The target is a DUF2750 domain-containing protein from Gammaproteobacteria.

Target sequence: MSVEIIGDREFITSVQGQDGVWVLMAGQSLYALPAEGGRALPVWSSAEKAEVFAENLNQRGLSPVFVPMSNFLGADWLGSSSLQIVDVLASPRYGQESLTYTADELRAKLKT

Starting minibinder sequence: SEEERRALPFSLGNPEYRAQFVRKVRERAGGGDFTPEDALEALRELVRENGLERNVSSEENLRERAERFYRFLERELERQ

Backbone model:
Amino acid sequence: MSVEIIGDREFITSVQGQDGVWVLMAGQSLYALPAEGGRALPVWSSAEKAEVFAENLNQRGLSPVFVPMSNFLGADWLGSSSLQIVDVLASPRYGQESLTYTADELRAKLKT
Amino acid sequence: SEEERRALPFSLGNPEYRAQFVRKVRERAGGGDFTPEDALEALRELVRENGLERNVSSEENLRERAERFYRFLERELERQ
Repeated sequence: MSVEIIGDREFITSVQGQDGVWVLMAGQSLYALPAEGGRALPVWSSAEKAEVFAENLNQRGLSPVFVPMSNFLGADWLGSSSLQIVDVLASPRYGQESLTYTADELRAKLKT
Repeated sequence: SEEERRALPFSLGNPEYRAQFVRKVRERAGGGDFTPEDALEALRELVRENGLERNVSSEENLRERAERFYRFLERELERQ
């Protein structure tokens, strides 16, 4: 049996428990990062974690916004052809390498 | 910023990772055309050497990322 990844379970369990994820937005503008083939979307398991990350970005006007799971997994977010989300960063911390899911992988994990 | 870039998934947009990936692919290809397998093995080595095993959620993630890296590098070489 492979070594169990505790952090992976914690993120999945947390976002399932709250039935959604937190993202950062400045007005209508979604905070996302470039990736090969699309964008990487950072999401957080709590508003507090998202706020801490936003504070390190200084003066960008970013605020945590809650996205219900049904919307997140649907055509407006992970399924959006306009957002082109190819990667999801799980509760990233500023200045550290992030735990990364592909969008398809995360959708599959969260549908169960 | 540099700290914001470290929050990114490791990617070929990072010049350091790009240089490492290109070098490893070329070494594996032996001067010939590179293959998807070359890209996958180069990516595995890059992840290991940089301690990124915990930053990739699964083997499926790694394989999908290698496919994206292969397509990206293929397009960039066509520009030469």

Every structure and every shift in binding described here comes from computation, not from measurement.

What does F72->T do at a position in the binder's fourth helix where phenylalanine only grazes target E36? The mutant is predicted to bind more tightly and becomes the parent sequence, the design on which further changes are made. Threonine also has little contact with E36, though binder P9 now rests against target E97. A small polar side chain may suit the neighborhood of a glutamate, but the contacts do not really explain the gain.

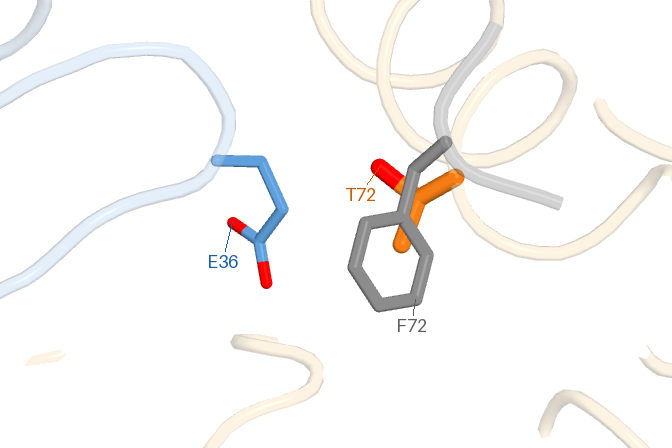
Close-up of F72->T beside target E36, with the old side chain in gray, the new one in orange and target residues in blue. Here and below, any dashes link polar atoms that lie close in one sampled model; only those that persist from model to model count as bonds in the text.

How does the binder respond to E3->M/R54->K/V56->P/E59->L? Its E3 lies against target Y94 and V56 against target I5, while R54 brushes target I6 and L99, and E59 brushes I5. Predicted binding is far weaker, and the parent sequence stays. No reliable bound arrangement emerges. Proline might distort the binder loop that runs along the target, but no single change can be blamed.

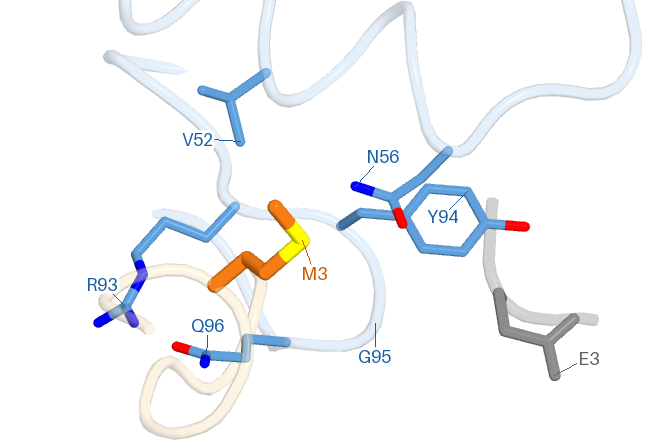
Close-up of E3->M, overlaid on the parent pose, with target R93, Y94, G95 and Q96.

What comes of A7->M/S11->D/L12->I/E64->R? Binder A7 has a backbone hydrogen bond to target S98, S11 skims target E36, and L12 touches E36 and bonds to it through its backbone. Binder E64 hydrogen-bonds to target T102, close to the like charge of target D104. Predicted affinity increases, and all four changes are carried forward.

M7 reaches target L33, F53, L89, Y94 and G95, and pairs its backbone with that of S98. D11 meets target A35 and bonds to the backbone of E36, I12 stays against E36, and R64 forms a salt bridge with D104. Filling a hydrophobic patch, anchoring the loop and relieving repulsion could each help, but their shares cannot be separated.

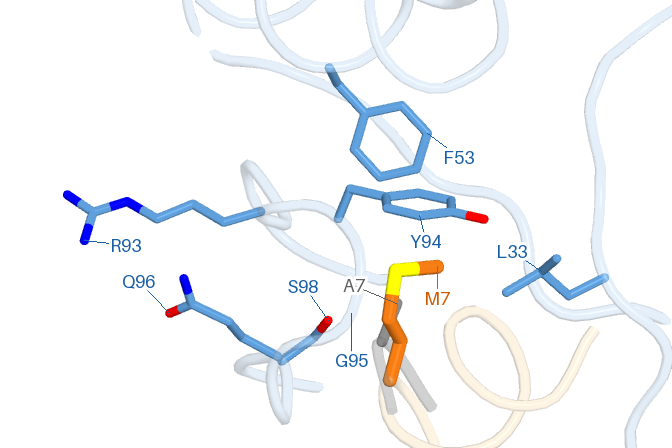
Close-up of A7->M among target L33, F53, Y94, G95 and S98.

What is the effect of F69->Y, which adds a hydroxyl to a binder ring lying against target E36? This mutant is predicted to bind more tightly and takes over as the parent sequence. Tyrosine sits against E36 much as phenylalanine does, with no new hydrogen bond, while contacts shift around binder M7, L8 and P9. A more polar ring may be more comfortable beside a carboxylate, though the contacts offer no clear reason.

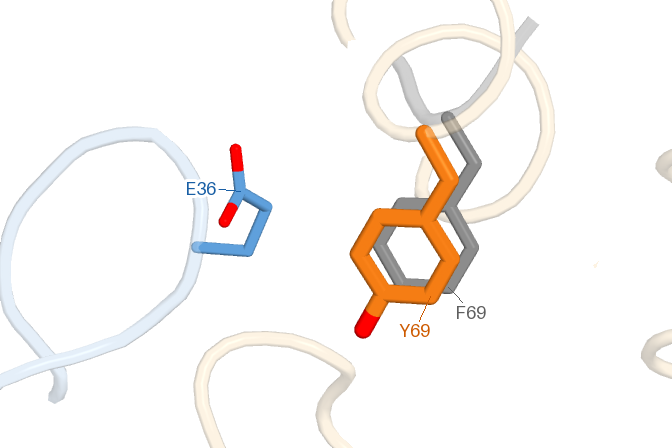
Close-up of F69->Y next to target E36.

Binder R68 hydrogen-bonds to the backbone of target E36, leans on target V86 and forms a salt bridge with target D87, so what follows from R68->F? Predicted affinity decreases sharply, and arginine is kept. The mutant cannot be placed on the target with confidence. Phenylalanine offers neither a positive charge nor a hydrogen-bond donor, and this acidic site probably depends on them.

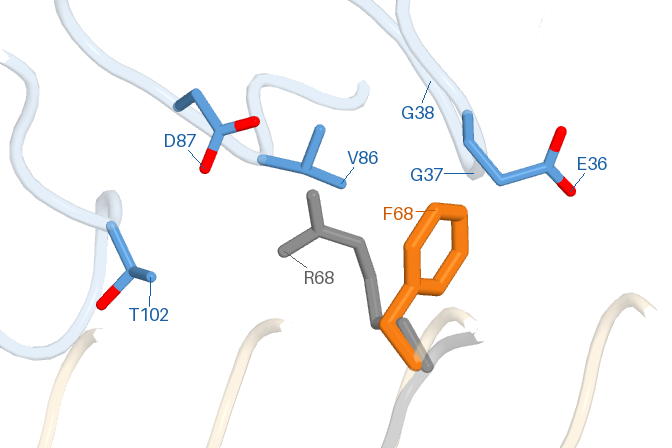
Close-up of R68->F, overlaid on the parent pose, with target E36, V86 and D87.

Does I12->T matter, given that the binder's isoleucine rests on target E36? Predicted binding is essentially unchanged, so the parent sequence keeps I12. Threonine hydrogen-bonds to E36, while binder M7 and L8 lose touch with target L89. The new bond may simply offset the lost nonpolar contact.

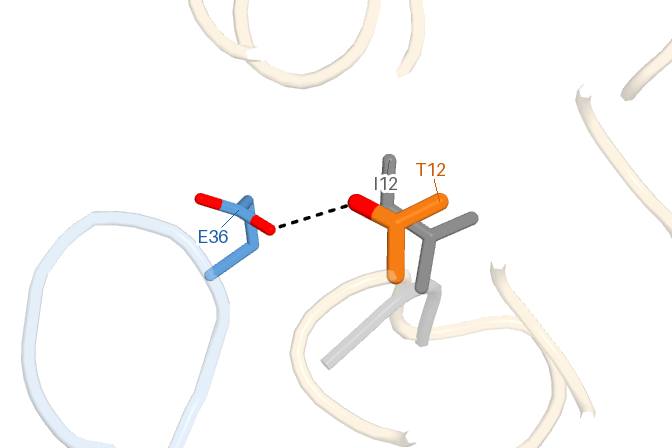
Close-up of I12->T next to target E36.

What about R68->E, which reverses the charge of the binder residue that engages target E36, V86 and D87? The mutant is predicted to bind much more weakly and is dropped. Its position on the target is uncertain. Glutamate would face the negative charge of D87 and could not donate a hydrogen bond to the E36 backbone. Together with the phenylalanine result, this suggests that the site needs arginine's charge and donor groups.

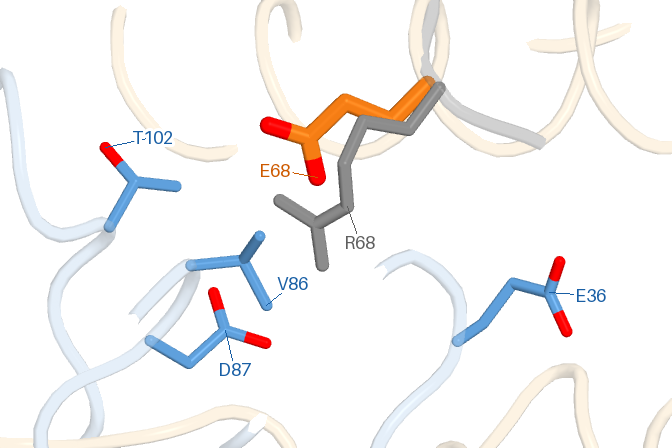
Close-up of R68->E, overlaid on the parent pose, with target E36, V86 and D87.

How does R6->H fare in the binder's first helix, where arginine makes only glancing contact with target G95, Q96 and E97? Predicted binding is much weaker, and R6 remains. No dependable complex is modelled. Such light contacts do not account for so large a loss, although a long, positive side chain may help at a distance by complementing E97.

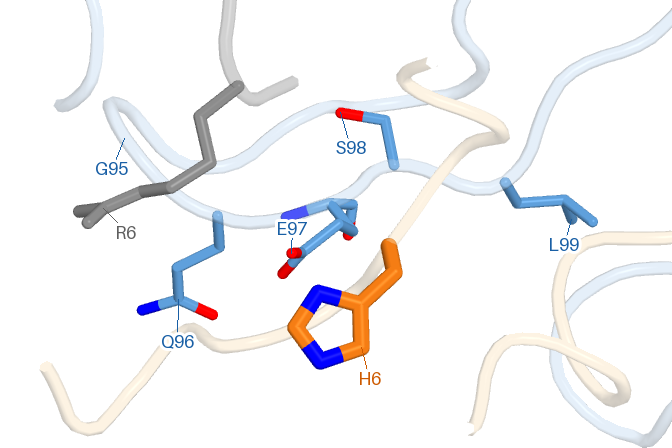
Close-up of R6->H, overlaid on the parent pose, with target G95, Q96 and E97.

What happens with S57->D? Binder S57 bonds to the backbone of target T100 through both its main chain and its hydroxyl, touches target Y101, and hydrogen-bonds to target E105. Predicted affinity decreases steeply, so serine stays. The mutant finds no convincing binding mode. Aspartate cannot replace the hydroxyl as a donor and would bring a negative charge up to E105, which probably disrupts this closely bonded spot.

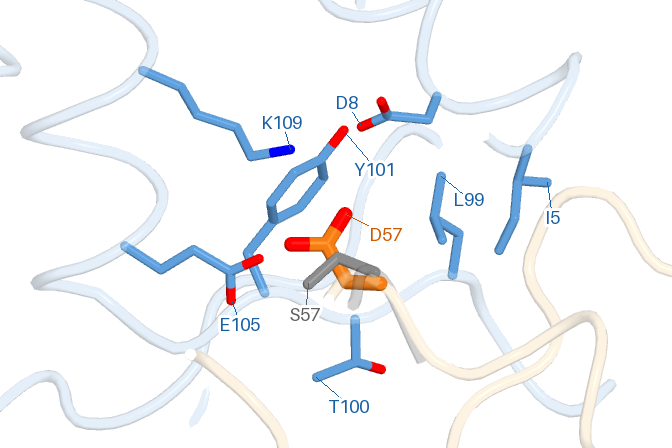
Close-up of S57->D, overlaid on the parent pose, with target T100, Y101 and E105.

Where does R64->Q lead, when binder R64 lies against target T102 and D104 and forms a salt bridge with the latter? Predicted binding is stronger, and this mutant is the new parent sequence. Glutamine hydrogen-bonds to T102 and to the backbone of target E105. The salt bridge therefore seems dispensable. A neutral amide may fit these partners better than arginine does, without the repulsion from D104 that the original glutamate faces.

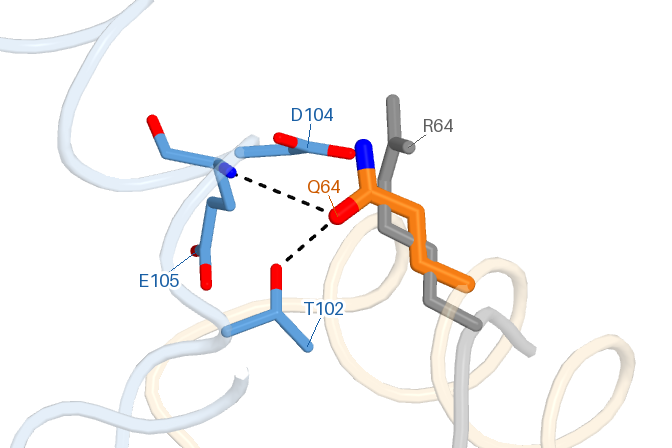
Close-up of R64->Q with target T102, D104 and E105.

Does L8->V make a difference in the binder loop, where leucine sits against target A35 and A40? Predicted affinity stays about level, and L8 is retained. Valine keeps the contact with A40 and trades A35 for target L33. This nonpolar patch appears to accept either aliphatic side chain.

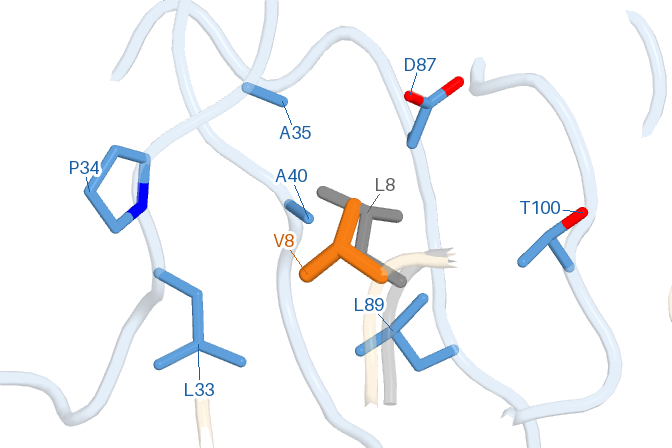
Close-up of L8->V with target L33, A35 and A40.

What results from E3->Q, which removes the charge from a binder residue lying on target Y94 and G95? The mutant is predicted to bind about as tightly as the parent sequence and is not adopted. Glutamine touches the same residues, suggesting that the contact relies on the side chain's shape more than on its charge.

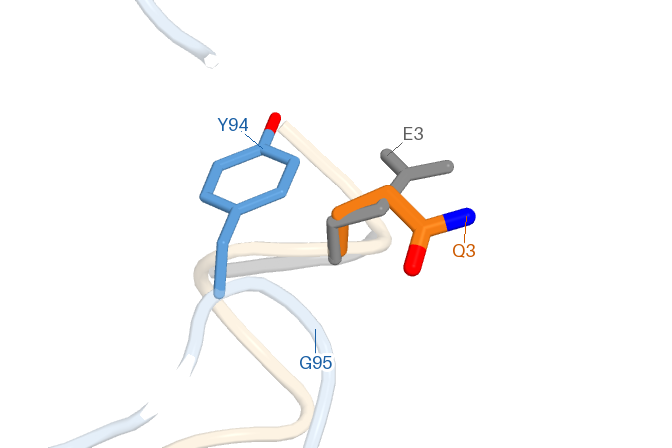
Close-up of E3->Q against target Y94 and G95.

Binder D11 touches target A35 and bonds to the backbone of target E36, while sitting near the like charge of target D87; what does D11->I do? Predicted affinity decreases greatly, and aspartate stays. Isoleucine makes no lasting contact with the target. Binder M7 also loses its backbone pairing with target S98, and binder L8 leaves A35. The side-chain hydrogen bond probably holds this loop in place, which outweighs any repulsion from D87.

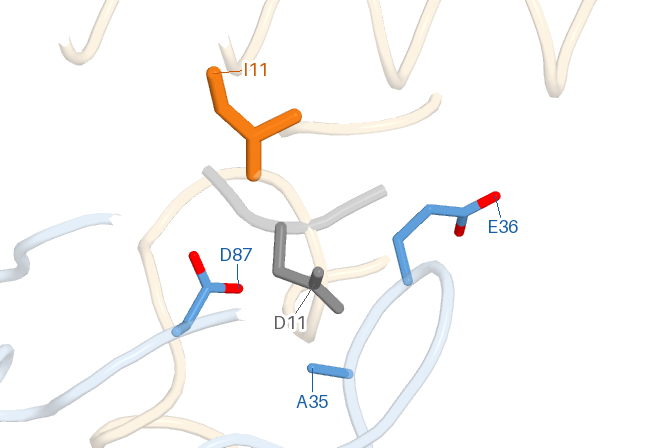
Close-up of D11->I with target A35, E36 and D87.

And D11->P, which puts a rigid ring in place of the binder's link to target A35 and E36? This mutant is predicted to bind far more weakly and is set aside. Proline does not stay in contact with the target, and binder M7 and L8 suffer the same losses as with isoleucine. The resemblance points to the missing polar anchor more than to proline's rigidity.

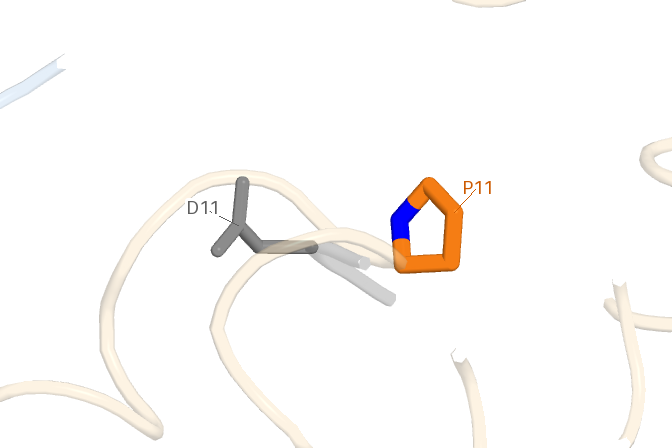
Close-up of D11->P, with the parent binder overlaid on the mutant's pose and no target residue drawn.

How does M7->H play out? Binder M7 nestles among target F53, L89, Y94 and G95, with its backbone bonded to target S98. Predicted binding is weaker, so methionine is kept. Histidine gains hydrogen bonds to the backbone of target G95 and Q96 but does not reach L89. Binder E3 also leaves Y94 and G95, and binder E4 loses its salt bridge to target R60. A flexible, nonpolar side chain likely fills this site better than a polar ring.

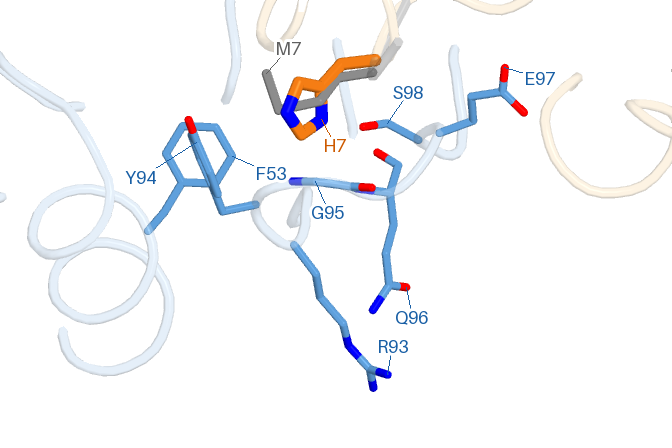
Close-up of M7->H with target F53, Y94, G95, Q96 and S98.

What does a flexible side chain do in D11->M, replacing the binder aspartate that contacts target A35 and the E36 backbone? Predicted binding is again far weaker, and the parent sequence stands. Methionine finds no stable partner, and binder L8 slips off target A35 and A40. Branched, cyclic and flexible nonpolar residues all lose heavily here, which supports a need for hydrogen bonding.

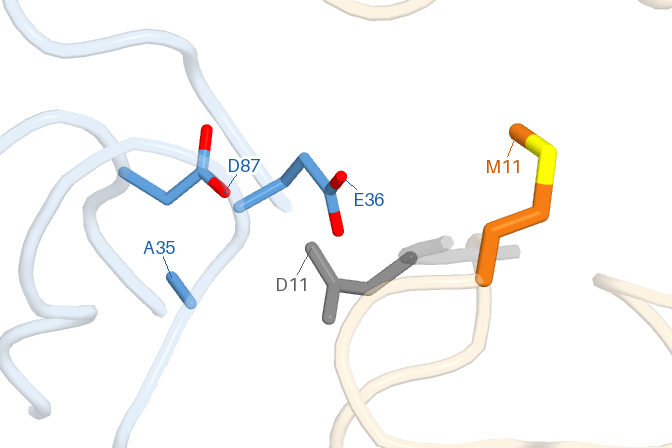
Close-up of D11->M with target A35, E36 and D87.

What is the result of P9->K, where the binder's proline rests against target E97? Predicted affinity decreases, and P9 remains. Lysine does form a salt bridge with E97, but binder M7 loses a backbone hydrogen bond to target S98, and binder L8 moves off target A35. Proline may be shaping the loop in a way that is worth more than the added charge pair.

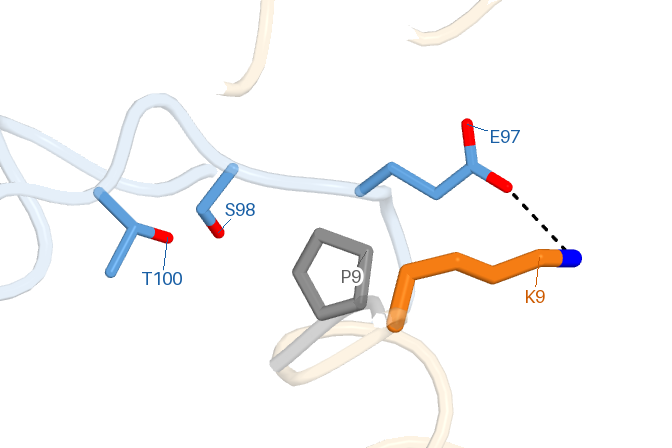
Close-up of P9->K with target E97, S98 and T100.

How does L52->K behave in another binder loop, where leucine also lies against target E97? The mutant is predicted to bind more weakly and is not carried forward. Lysine pairs with E97, but binder N55 loses its hydrogen bond to that residue's backbone, and binder E4 loses its salt bridge to target R60. The new charge pair seems not to repay the disturbance to existing bonds.

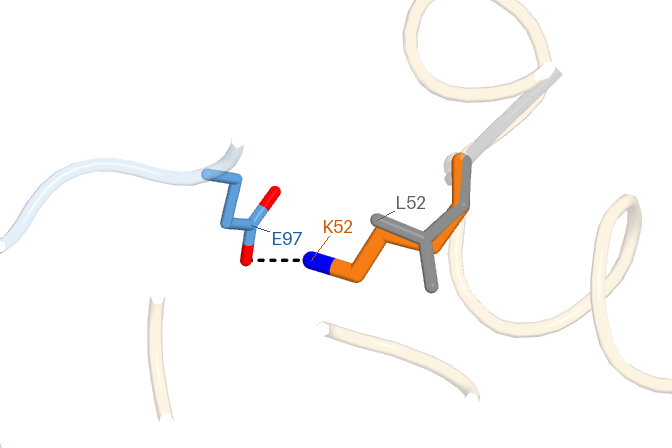
Close-up of L52->K next to target E97.

What do E3->Q/L8->Y/Q64->S/T72->D do together? In the parent sequence, E3 touches target Y94 and G95, and L8 touches target A35 and A40. Binder Q64 bonds to target T102 and the E105 backbone, and binder T72 now hydrogen-bonds to target E36. Predicted affinity decreases markedly, and none of the changes is kept.

Q3 keeps its contacts, and Y8 extends to target L89 and hydrogen-bonds to target D87. However, S64 hardly reaches T102, D72 sets a negative charge beside E36, and binder R68 loses its bond to the E36 backbone. E3->Q has little effect alone, so the other changes are the likelier causes, but they cannot be told apart.

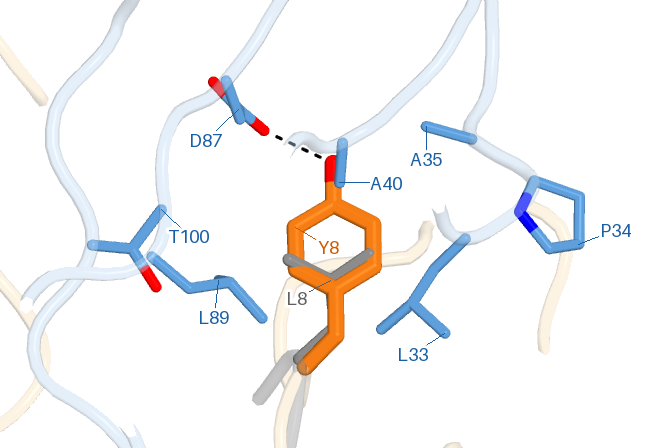
Close-up of L8->Y with target A35, A40, D87 and L89.

The best design overall carries A7->M/S11->D/L12->I/E64->Q/F69->Y/F72->T. It is predicted to bind far more tightly than the starting minibinder, and its interface is modelled with confidence.

Final sequence: SEEERRMLPFDIGNPEYRAQFVRKVRERAGGGDFTPEDALEALRELVRENGLERNVSSEENLRQRAERYYRTLERELERQ

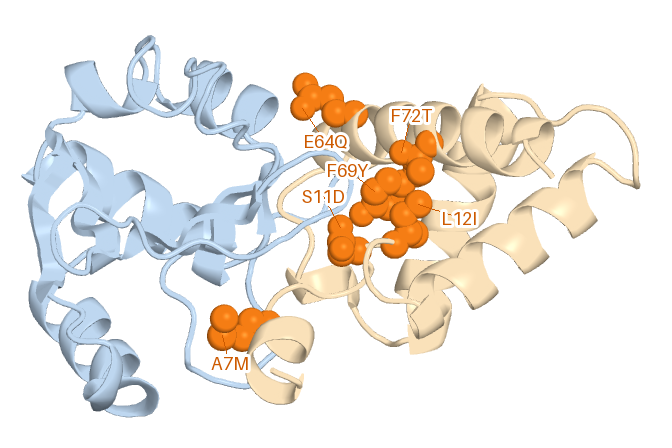
The whole final complex, with the target in pale blue, the binder in pale orange and the side chains that differ from the start as orange spheres.

For this target, the predictions favor a flexible hydrophobic residue at binder position 7, where methionine meets target F53, L89 and Y94, followed by an aliphatic residue at 8 and proline at 9. They favor aspartate at binder position 11 to hold the backbone of target E36, and arginine at 68 to engage both that backbone and target D87. Along target T100 to E105, the preference is for neutral hydrogen-bonding side chains, with serine at binder position 57 and glutamine at 64. Binder R6, L52, Y69 and T72 are also favored, for less certain reasons, while positions 3 and 12 tolerate substitutes of similar size.

The predictions argue against nonpolar residues at binder position 11, histidine at 6 or 7, loss of the arginine at 68, and acidic residues at 57 or 68, where they would face target carboxylates. They also discourage placing lysine at binder position 9 or 52 to pair with target E97, since both mutants gain the salt bridge and are still predicted to bind more weakly.